The target was myoferlin (isoform 4, from Tetrapoda), possibly a single domain of it.

Target sequence: MLRVIVESASNIPKTKFGKPDPIVSVIFKDEKKKTKKVDNELNPVWNEILEFDLRGIPLDFSSSLGIIVKDFETIGQNKLIGTATVALKDLTGDQSRSLPYKLISLLNEKGQDTGATIDLVIGYDPPSAPHPNDLSGPSVPGMGGKLTLLKAQPPPGGGC

Starting binder sequence: QEEEEEEDEEKERFLLMLMRMYRMLIEMMAQSGGGSKKAIAILLIPYQNLIDAYEELREKRAKQ

Predicted complex (target, then binder):
Amino acid sequence: MLRVIVESASNIPKTKFGKPDPIVSVIFKDEKKKTKKVDNELNPVWNEILEFDLRGIPLDFSSSLGIIVKDFETIGQNKLIGTATVALKDLTGDQSRSLPYKLISLLNEKGQDTGATIDLVIGYDPPSAPHPNDLSGPSVPGMGGKLTLLKAQPPPGGGC
Amino acid sequence: QEEEEEEDEEKERFLLMLMRMYRMLIEMMAQSGGGSKKAIAILLIPYQNLIDAYEELREKRAKQ
Repeated sequence: MLRVIVESASNIPKTKFGKPDPIVSVIFKDEKKKTKKVDNELNPVWNEILEFDLRGIPLDFSSSLGIIVKDFETIGQNKLIGTATVALKDLTGDQSRSLPYKLISLLNEKGQDTGATIDLVIGYDPPSAPHPNDLSGPSVPGMGGKLTLLKAQPPPGGGC
Repeated sequence: QEEEEEEDEEKERFLLMLMRMYRMLIEMMAQSGGGSKKAIAILLIPYQNLIDAYEELREKRAKQ
């Protein structure tokens, strides 16, 4: 599981008609998820959780997250405010991690710094290690993938 | 009608291939760190548009 908390952005530029209605798209491996818009705000707060199913594939060193912030338009296309890319290498490994990603610069369509930033918290819960003989049917979401053992069991000796 | 369905099928495969190529390029650039941020920002826009086009075409084909 990859869990992206879209917290807030700062210093979004004004539009010609006032303040934008910012909406965030997050892209991971050809999948895009969006926040709701925030009306008329240069420093929007979403605090919205977007979750991506890893489908048994762990993060690797090259894994990245695409961030696109747009001004929501009632009529026509949403207008680009800025983009960012977040490398996920610091989350890689066999342990669950959650890291803050603060003050990430947003770049415009020419790749120039807009002066706006975005704050995220990204959590990674590694899938079970792939095993050549692991032919279990559909995974049971409530049983698999957790490092924690069932509370009804005594602590195993492997807990170090 | 049959020709349109075959063209849409080929178009879907082409969009998927392009989308995957953009993703691979972005992922490769993300490994190198700070020097690639501007290039990745420029590539992210067409990549996002390809994702939308692919999903839209898949929805159209699901209704045929």

All structures and binding outcomes here were predicted by a computer model, and none was measured.

The first variant was K37R, in the binder's second helix, where K37 only grazed L107 in a target loop. Per the model, the replacement probably did not alter affinity. R37 lay more fully against L107, but this apparently added little, and the starting binder remained the best design so far.

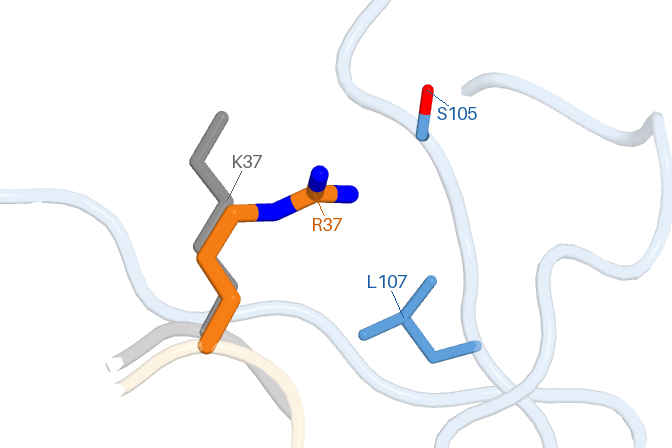
K37R beside target S105 and L107, with the old side chain in gray, the new one in orange and target residues in blue. Each close-up shows one of several predicted models, with close polar atoms joined by dashes; the description keeps to bonds found in a majority of the models.

R23Y changed the binder's first helix, where R23 rested against the target loop residues K29 and D30 and formed a salt bridge with D30. Against the best design so far, this variant lost on predicted affinity. Y23 touched the same residues but had no charge to pair with D30. Binder R20, Y47 and I51 also lost interactions with D30, while Y47 gained a hydrogen bond to the target K29 backbone and I51 reached target K32. The arginine probably helped organize the contacts around D30.

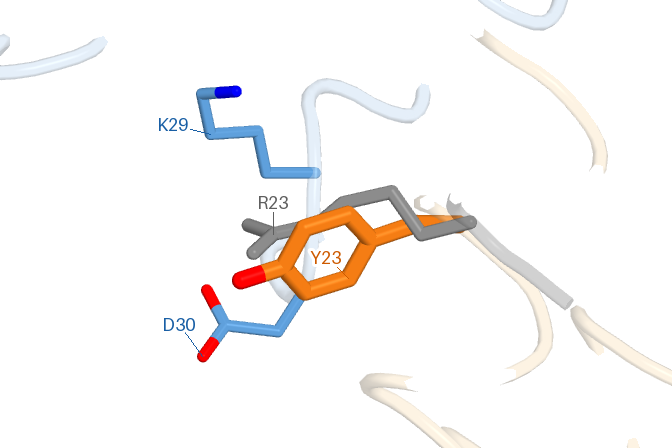
R23Y beside target K29 and D30.

I51T replaced a second-helix isoleucine that sat against target I27 and D30. It was predicted to reduce affinity sharply, and the model could no longer place the binder reliably. Threonine is branched like isoleucine but smaller and polar, so it probably made a poor cover for the hydrophobic I27 on the target's strand.

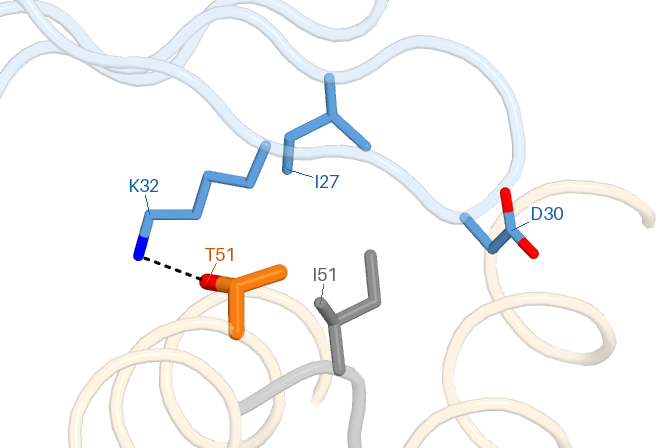
I51T with target I27, D30 and K32.

K38R altered a second-helix lysine that touched G111 in a target loop. The predicted effect on binding was no change. R38 kept that contact, reached target K110 and hydrogen-bonded to its backbone. A bond at the edge of the interface, in competition with water, may be worth little, and the replacement was not kept.

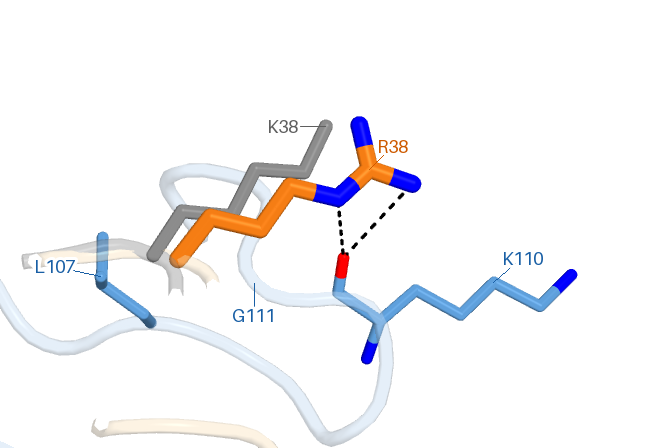
K38R near target L107, K110 and G111.

D52E lengthened the second-helix aspartate that formed a salt bridge with target K32. With this replacement, the model indicated that binding was likely to be poorer. E52 still paired with K32, but binder Q48 lost its hydrogen bond to the same lysine. The shorter acid may have held K32 where both binder residues could reach it, so keeping the charge was not enough.

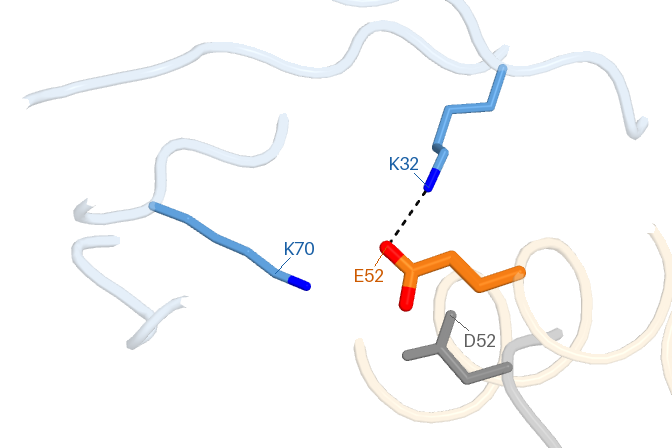
D52E with target K32 and K70.

The binder was next changed by Q48T/D52F, one helical turn apart. Q48 had hydrogen-bonded to target K32 and touched I68, and D52 had paired with K32. What followed was a large impairment of predicted binding, with no dependable model of the complex. Threonine was probably too short to stand in for glutamine, and phenylalanine cannot form a salt bridge, but their separate effects were unknown.

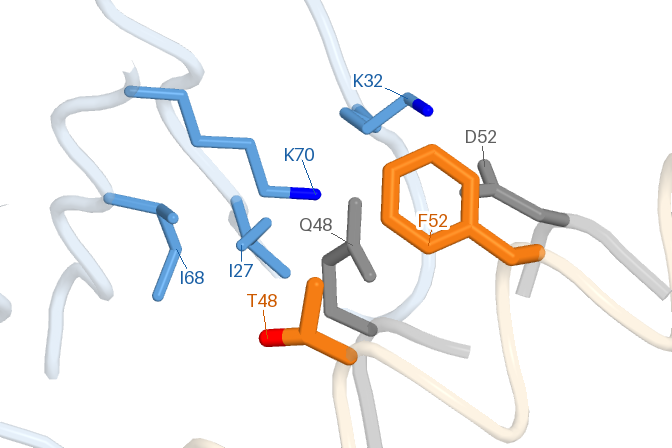
Q48T/D52F with target I27, K32, I68 and K70.

I26M/K37D combined a first-helix position that had no regular contact with the target and the lysine that grazed target L107. Per the model, the pair probably lowered affinity greatly. M26 made no lasting contact either, D37 still brushed L107, and binder I42 now met target K110. These contacts did not explain the loss, and neither replacement could be singled out.

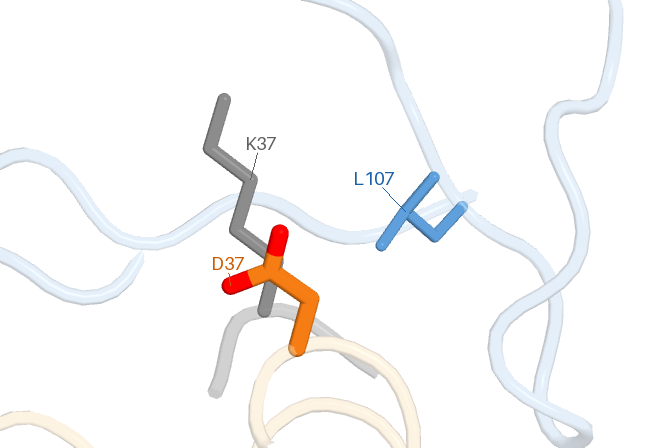
K37D beside target L107.

In R23D/K38Q, the binder gave up the arginine that touched target K29 and paired with D30, along with the lysine next to target G111. Against the best design so far, the variant lost heavily on predicted affinity, and its position on the target became uncertain. An aspartate facing D30 would turn attraction into repulsion, a plausible cause, although K38Q may have contributed.

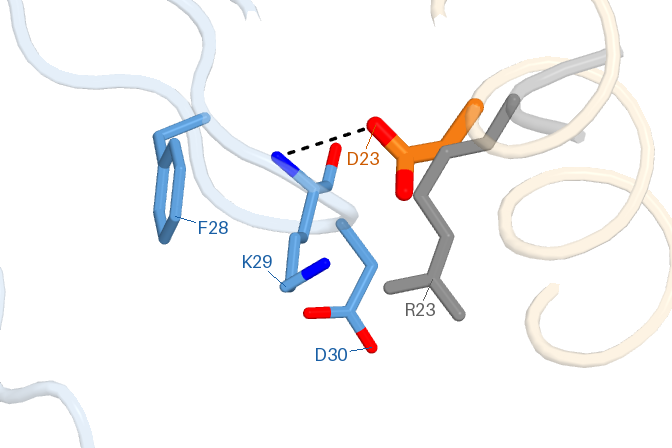
R23D near target F28, K29 and D30.

D52L put a hydrophobic side chain in place of the aspartate paired with target K32. Compared with the best design so far, it was predicted to reduce affinity severely, and no trustworthy binding arrangement emerged. Leucine offers nothing to a lysine's charged tip. Together with D52E, this suggested that the position needed both a negative charge and a short reach.

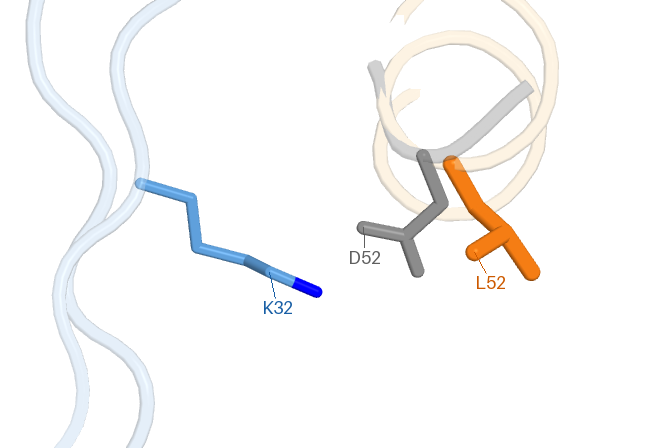
D52L near target K32, with the variant overlaid on the earlier design's pose.

I51Q returned to the isoleucine lying against target I27 and D30. The binding prediction was a large loss, and the model did not settle on a credible complex. Glutamine is longer than threonine, yet it fared similarly, so the likely common problem was a polar group where I27 called for a nonpolar one.

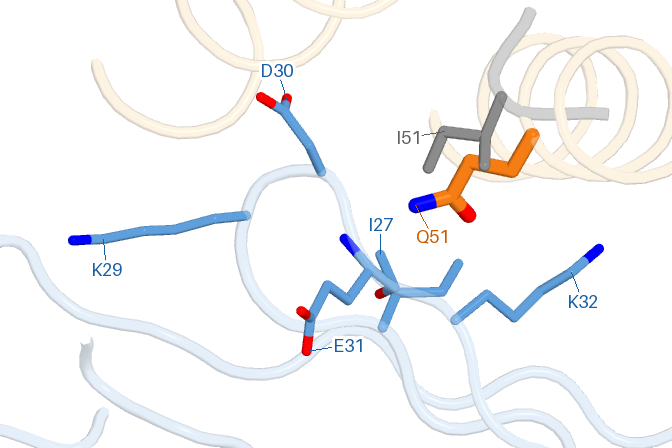
I51Q with target I27, K29, D30, E31 and K32.

R23Q placed a neutral amide where arginine had touched target K29 and formed a salt bridge with D30. With it, predicted binding was poorer. Q23 touched only K29, binder R20 lost its salt bridge to D30, and binder Y47 traded its hydrogen bonds to D30 for one to the K29 backbone. Binder I42 also reached target K110. As with tyrosine, removing the positive charge seemed to loosen the whole group around D30.

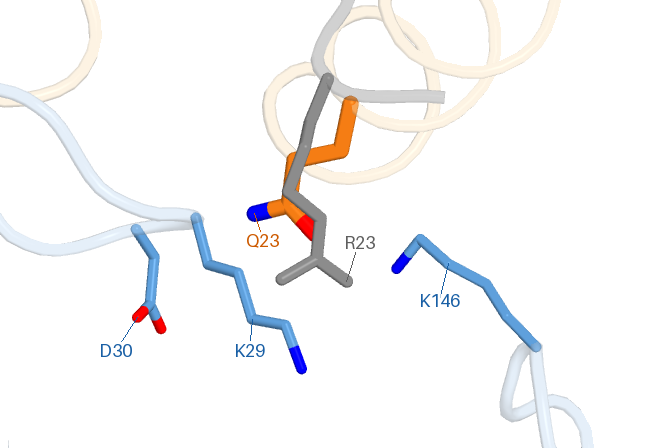
R23Q with target K29, D30 and K146.

The binder was then changed by Q48E, at the glutamine that hydrogen-bonded to target K32 and touched I68. What followed was an enhancement of predicted binding, and this variant became the best design so far. E48 formed salt bridges with target K32 and K70 and lay against I27 and I68. Glutamate has nearly the shape of glutamine, so it probably kept the fit over the hydrophobic strand residues while adding a charge that suited the lysines.

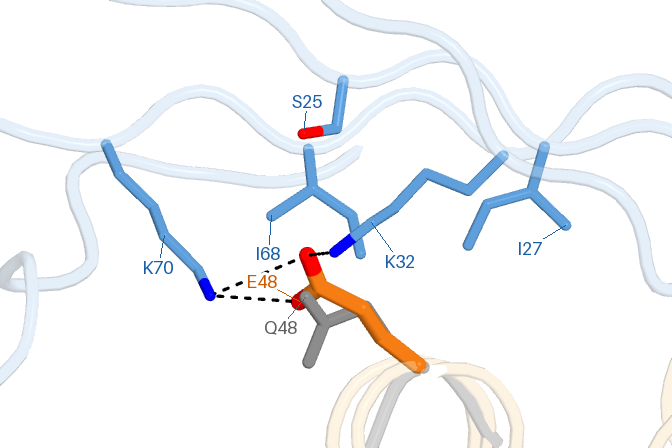
Q48E with target S25, I27, K32, I68 and K70.

E48L/I51V, made on that design, replaced the glutamate linking target K32 and K70 and shortened the isoleucine against target I27 and D30. Per the model, it probably lowered affinity by a wide margin, and the binder had no reliable placement. Leucine could not keep the salt bridges, and valine may have covered I27 less well. Either could have been responsible.

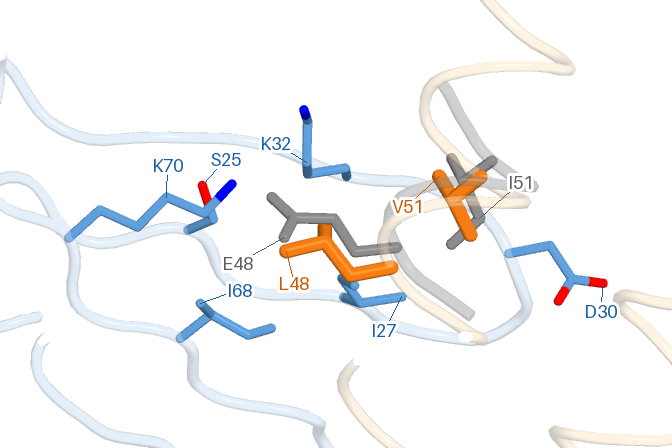
E48L/I51V with target S25, I27, D30, K32, I68 and K70.

K11R/F14M changed first-helix residues that had no consistent contact with the target. Against the best design so far, the variant tied on predicted affinity and was not carried forward. R11 and M14 also stayed out of the interface, which probably explained why they mattered so little.

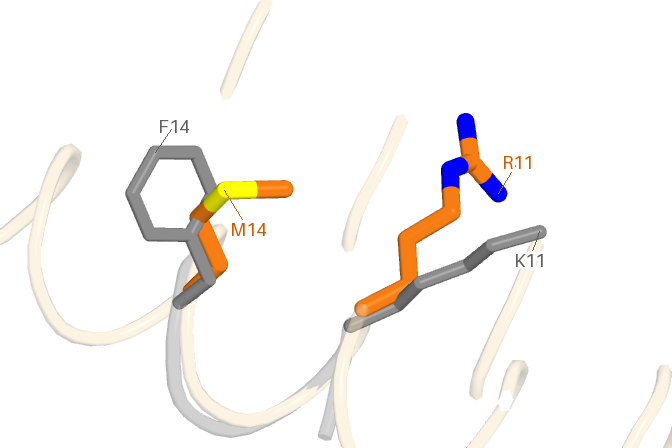
K11R/F14M, with no target residue close enough to be drawn.

A30L/P46K changed an alanine in the binder's first helix and a proline in its second, neither in lasting contact with the target. The pair was predicted to enhance affinity, and the variant became the best design so far. Binder L30 reached the target strand residues T85 and A87, while K46 made no regular contact. Binder E27 now touched target S62 and hydrogen-bonded to S64, and binder Q31 met target F61, although binder L44 lost touch with target T83. Leucine may have covered surface that alanine could not reach, and removing a proline may have steadied the second helix. Neither was tested alone.

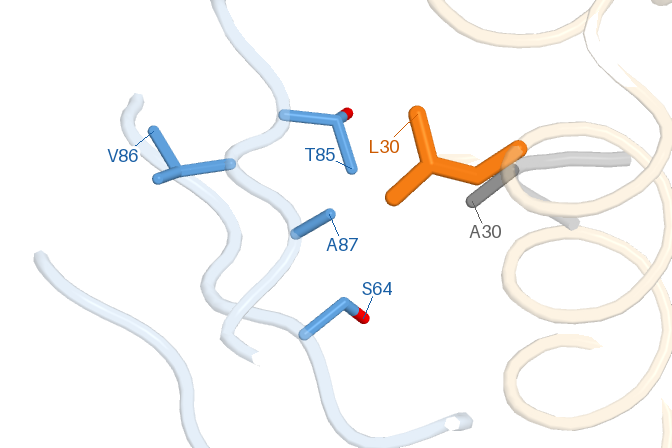
A30L with target S64, T85, V86 and A87.

K37P replaced the lysine that, in this updated design, rested against target L107. The predicted effect on binding was no change, and the lysine stayed. P37 only skimmed L107. The hydrogen bond from binder E27 to target S64 and the contact of binder Q31 with target F61 both disappeared, suggesting that neither was essential. Proline was probably tolerated because the position lies near the start of the helix, where it disturbs backbone hydrogen bonding least.

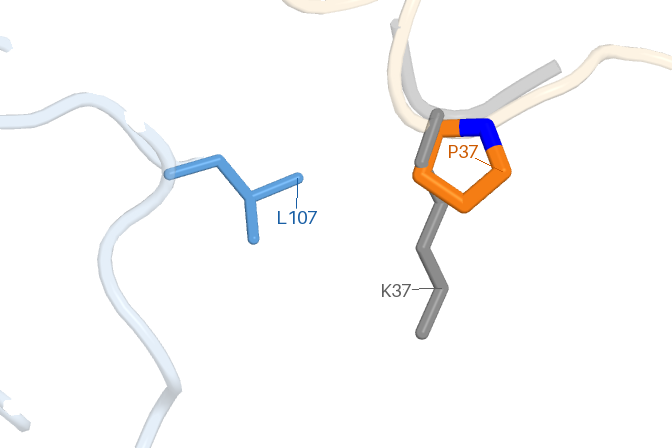
K37P beside target L107.

L30R/L44A replaced the first-helix leucine against target T85 and A87 and the second-helix leucine against target G66 and I68. With both replacements, the model indicated that binding was likely to be much poorer. R30 still touched T85 and A87, reached target S64 and hydrogen-bonded to the S62 backbone, while binder E27 lost its contacts with those serines. A44 only grazed target I68 and T83. Since glycine has no side chain, G66 leaves room that leucine probably filled and alanine could not, though the arginine may also have been costly.

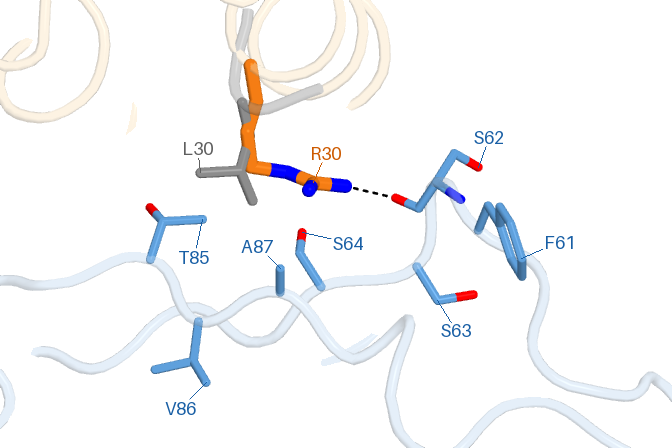
L30R with target F61, S62, S63, S64, T85, V86 and A87.

The binder was changed by R23Y/E48F, removing the arginine paired with target D30 and the glutamate paired with target K32 and K70. What followed was a severe impairment of predicted binding, and the model found no convincing complex. R23Y had already been unfavorable alone in an earlier design. Phenylalanine probably added to the damage by placing a bulky, uncharged ring beside the lysines.

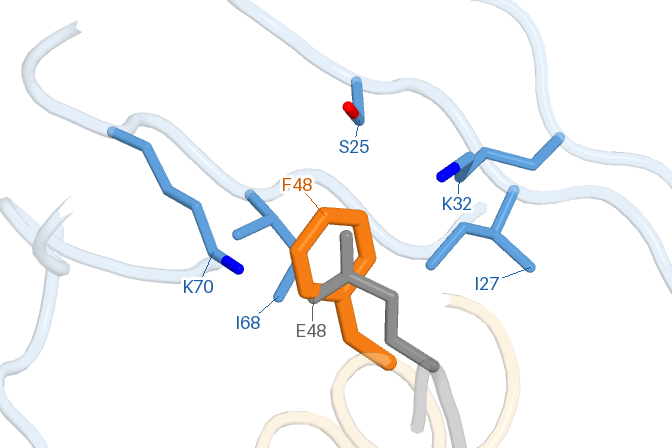
E48F with target S25, I27, K32, I68 and K70.

K37P/A41V changed the lysine against target L107 and a second-helix alanine that lightly touched target T83, N108 and G111. Per the model, the pair probably did not alter affinity, and it was not kept. V41 sat against target L107 and E109, P37 brushed L107 and G111, and binder L44 regained target T83. On the first helix, E27 lost its hydrogen bond to target S64, L30 left target A87 and Q31 left target F61. Since K37P alone had also tied, the valine seemed to add little.

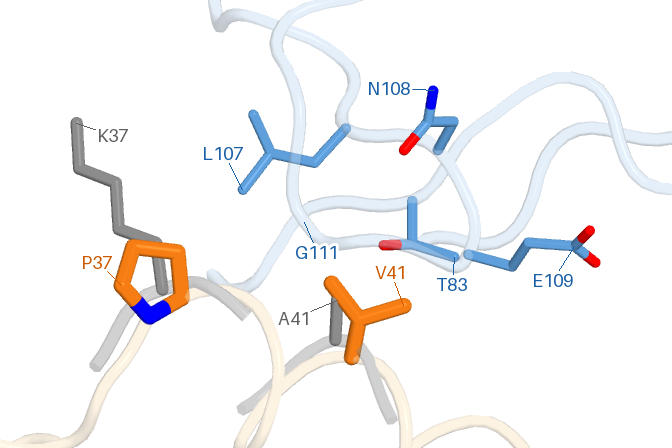
K37P/A41V with target T83, L107, N108, E109 and G111.

The best design overall carried A30L/P46K/Q48E. It was predicted to bind far better than the starting binder, and the model was confident in its interface.

Final binder sequence: QEEEEEEDEEKERFLLMLMRMYRMLIEMMLQSGGGSKKAIAILLIKYENLIDAYEELREKRAKQ

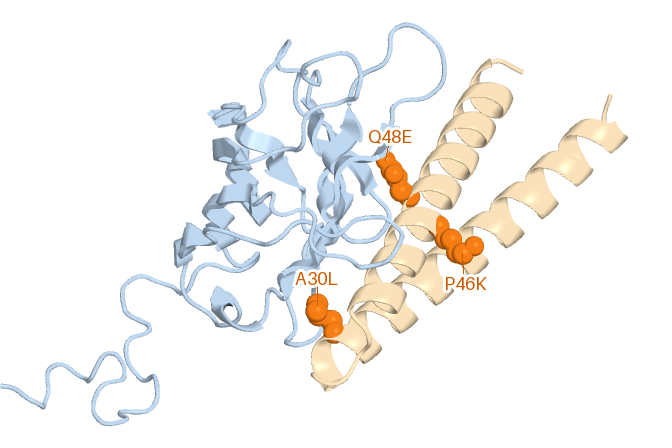
The whole final complex, with the target in pale blue, the binder in pale orange and the side chains that differ from the start as orange spheres.

The predictions favored a binder that matched the target's charges around a small hydrophobic patch. Target K32 and K70 were best met by glutamate at binder position 48, with a short aspartate at 52 also holding K32. Target D30 called for arginine at binder position 23, supported by the R20 salt bridge and the hydrogen bonds from Y47, though those two binder residues were never varied.

Over the target's strands, the model favored substantial nonpolar side chains on the binder: isoleucine at 51 against I27, and probably leucine at 44 against G66 and I68 and leucine at 30 against T85 and A87. The evidence for both leucines, and for lysine in place of proline at 46, came only from paired replacements.

By these predictions, the things to avoid were polar residues at binder position 51, loss of the positive charge at 23, and a hydrophobic or longer side chain at 52. Variants with threonine, leucine or phenylalanine at 48 also fared badly, always alongside another replacement, as did I26M/K37D for unclear reasons. Extra contacts from binder positions 37, 38 and 41 to the target loop from L107 to G111 brought no predicted gain.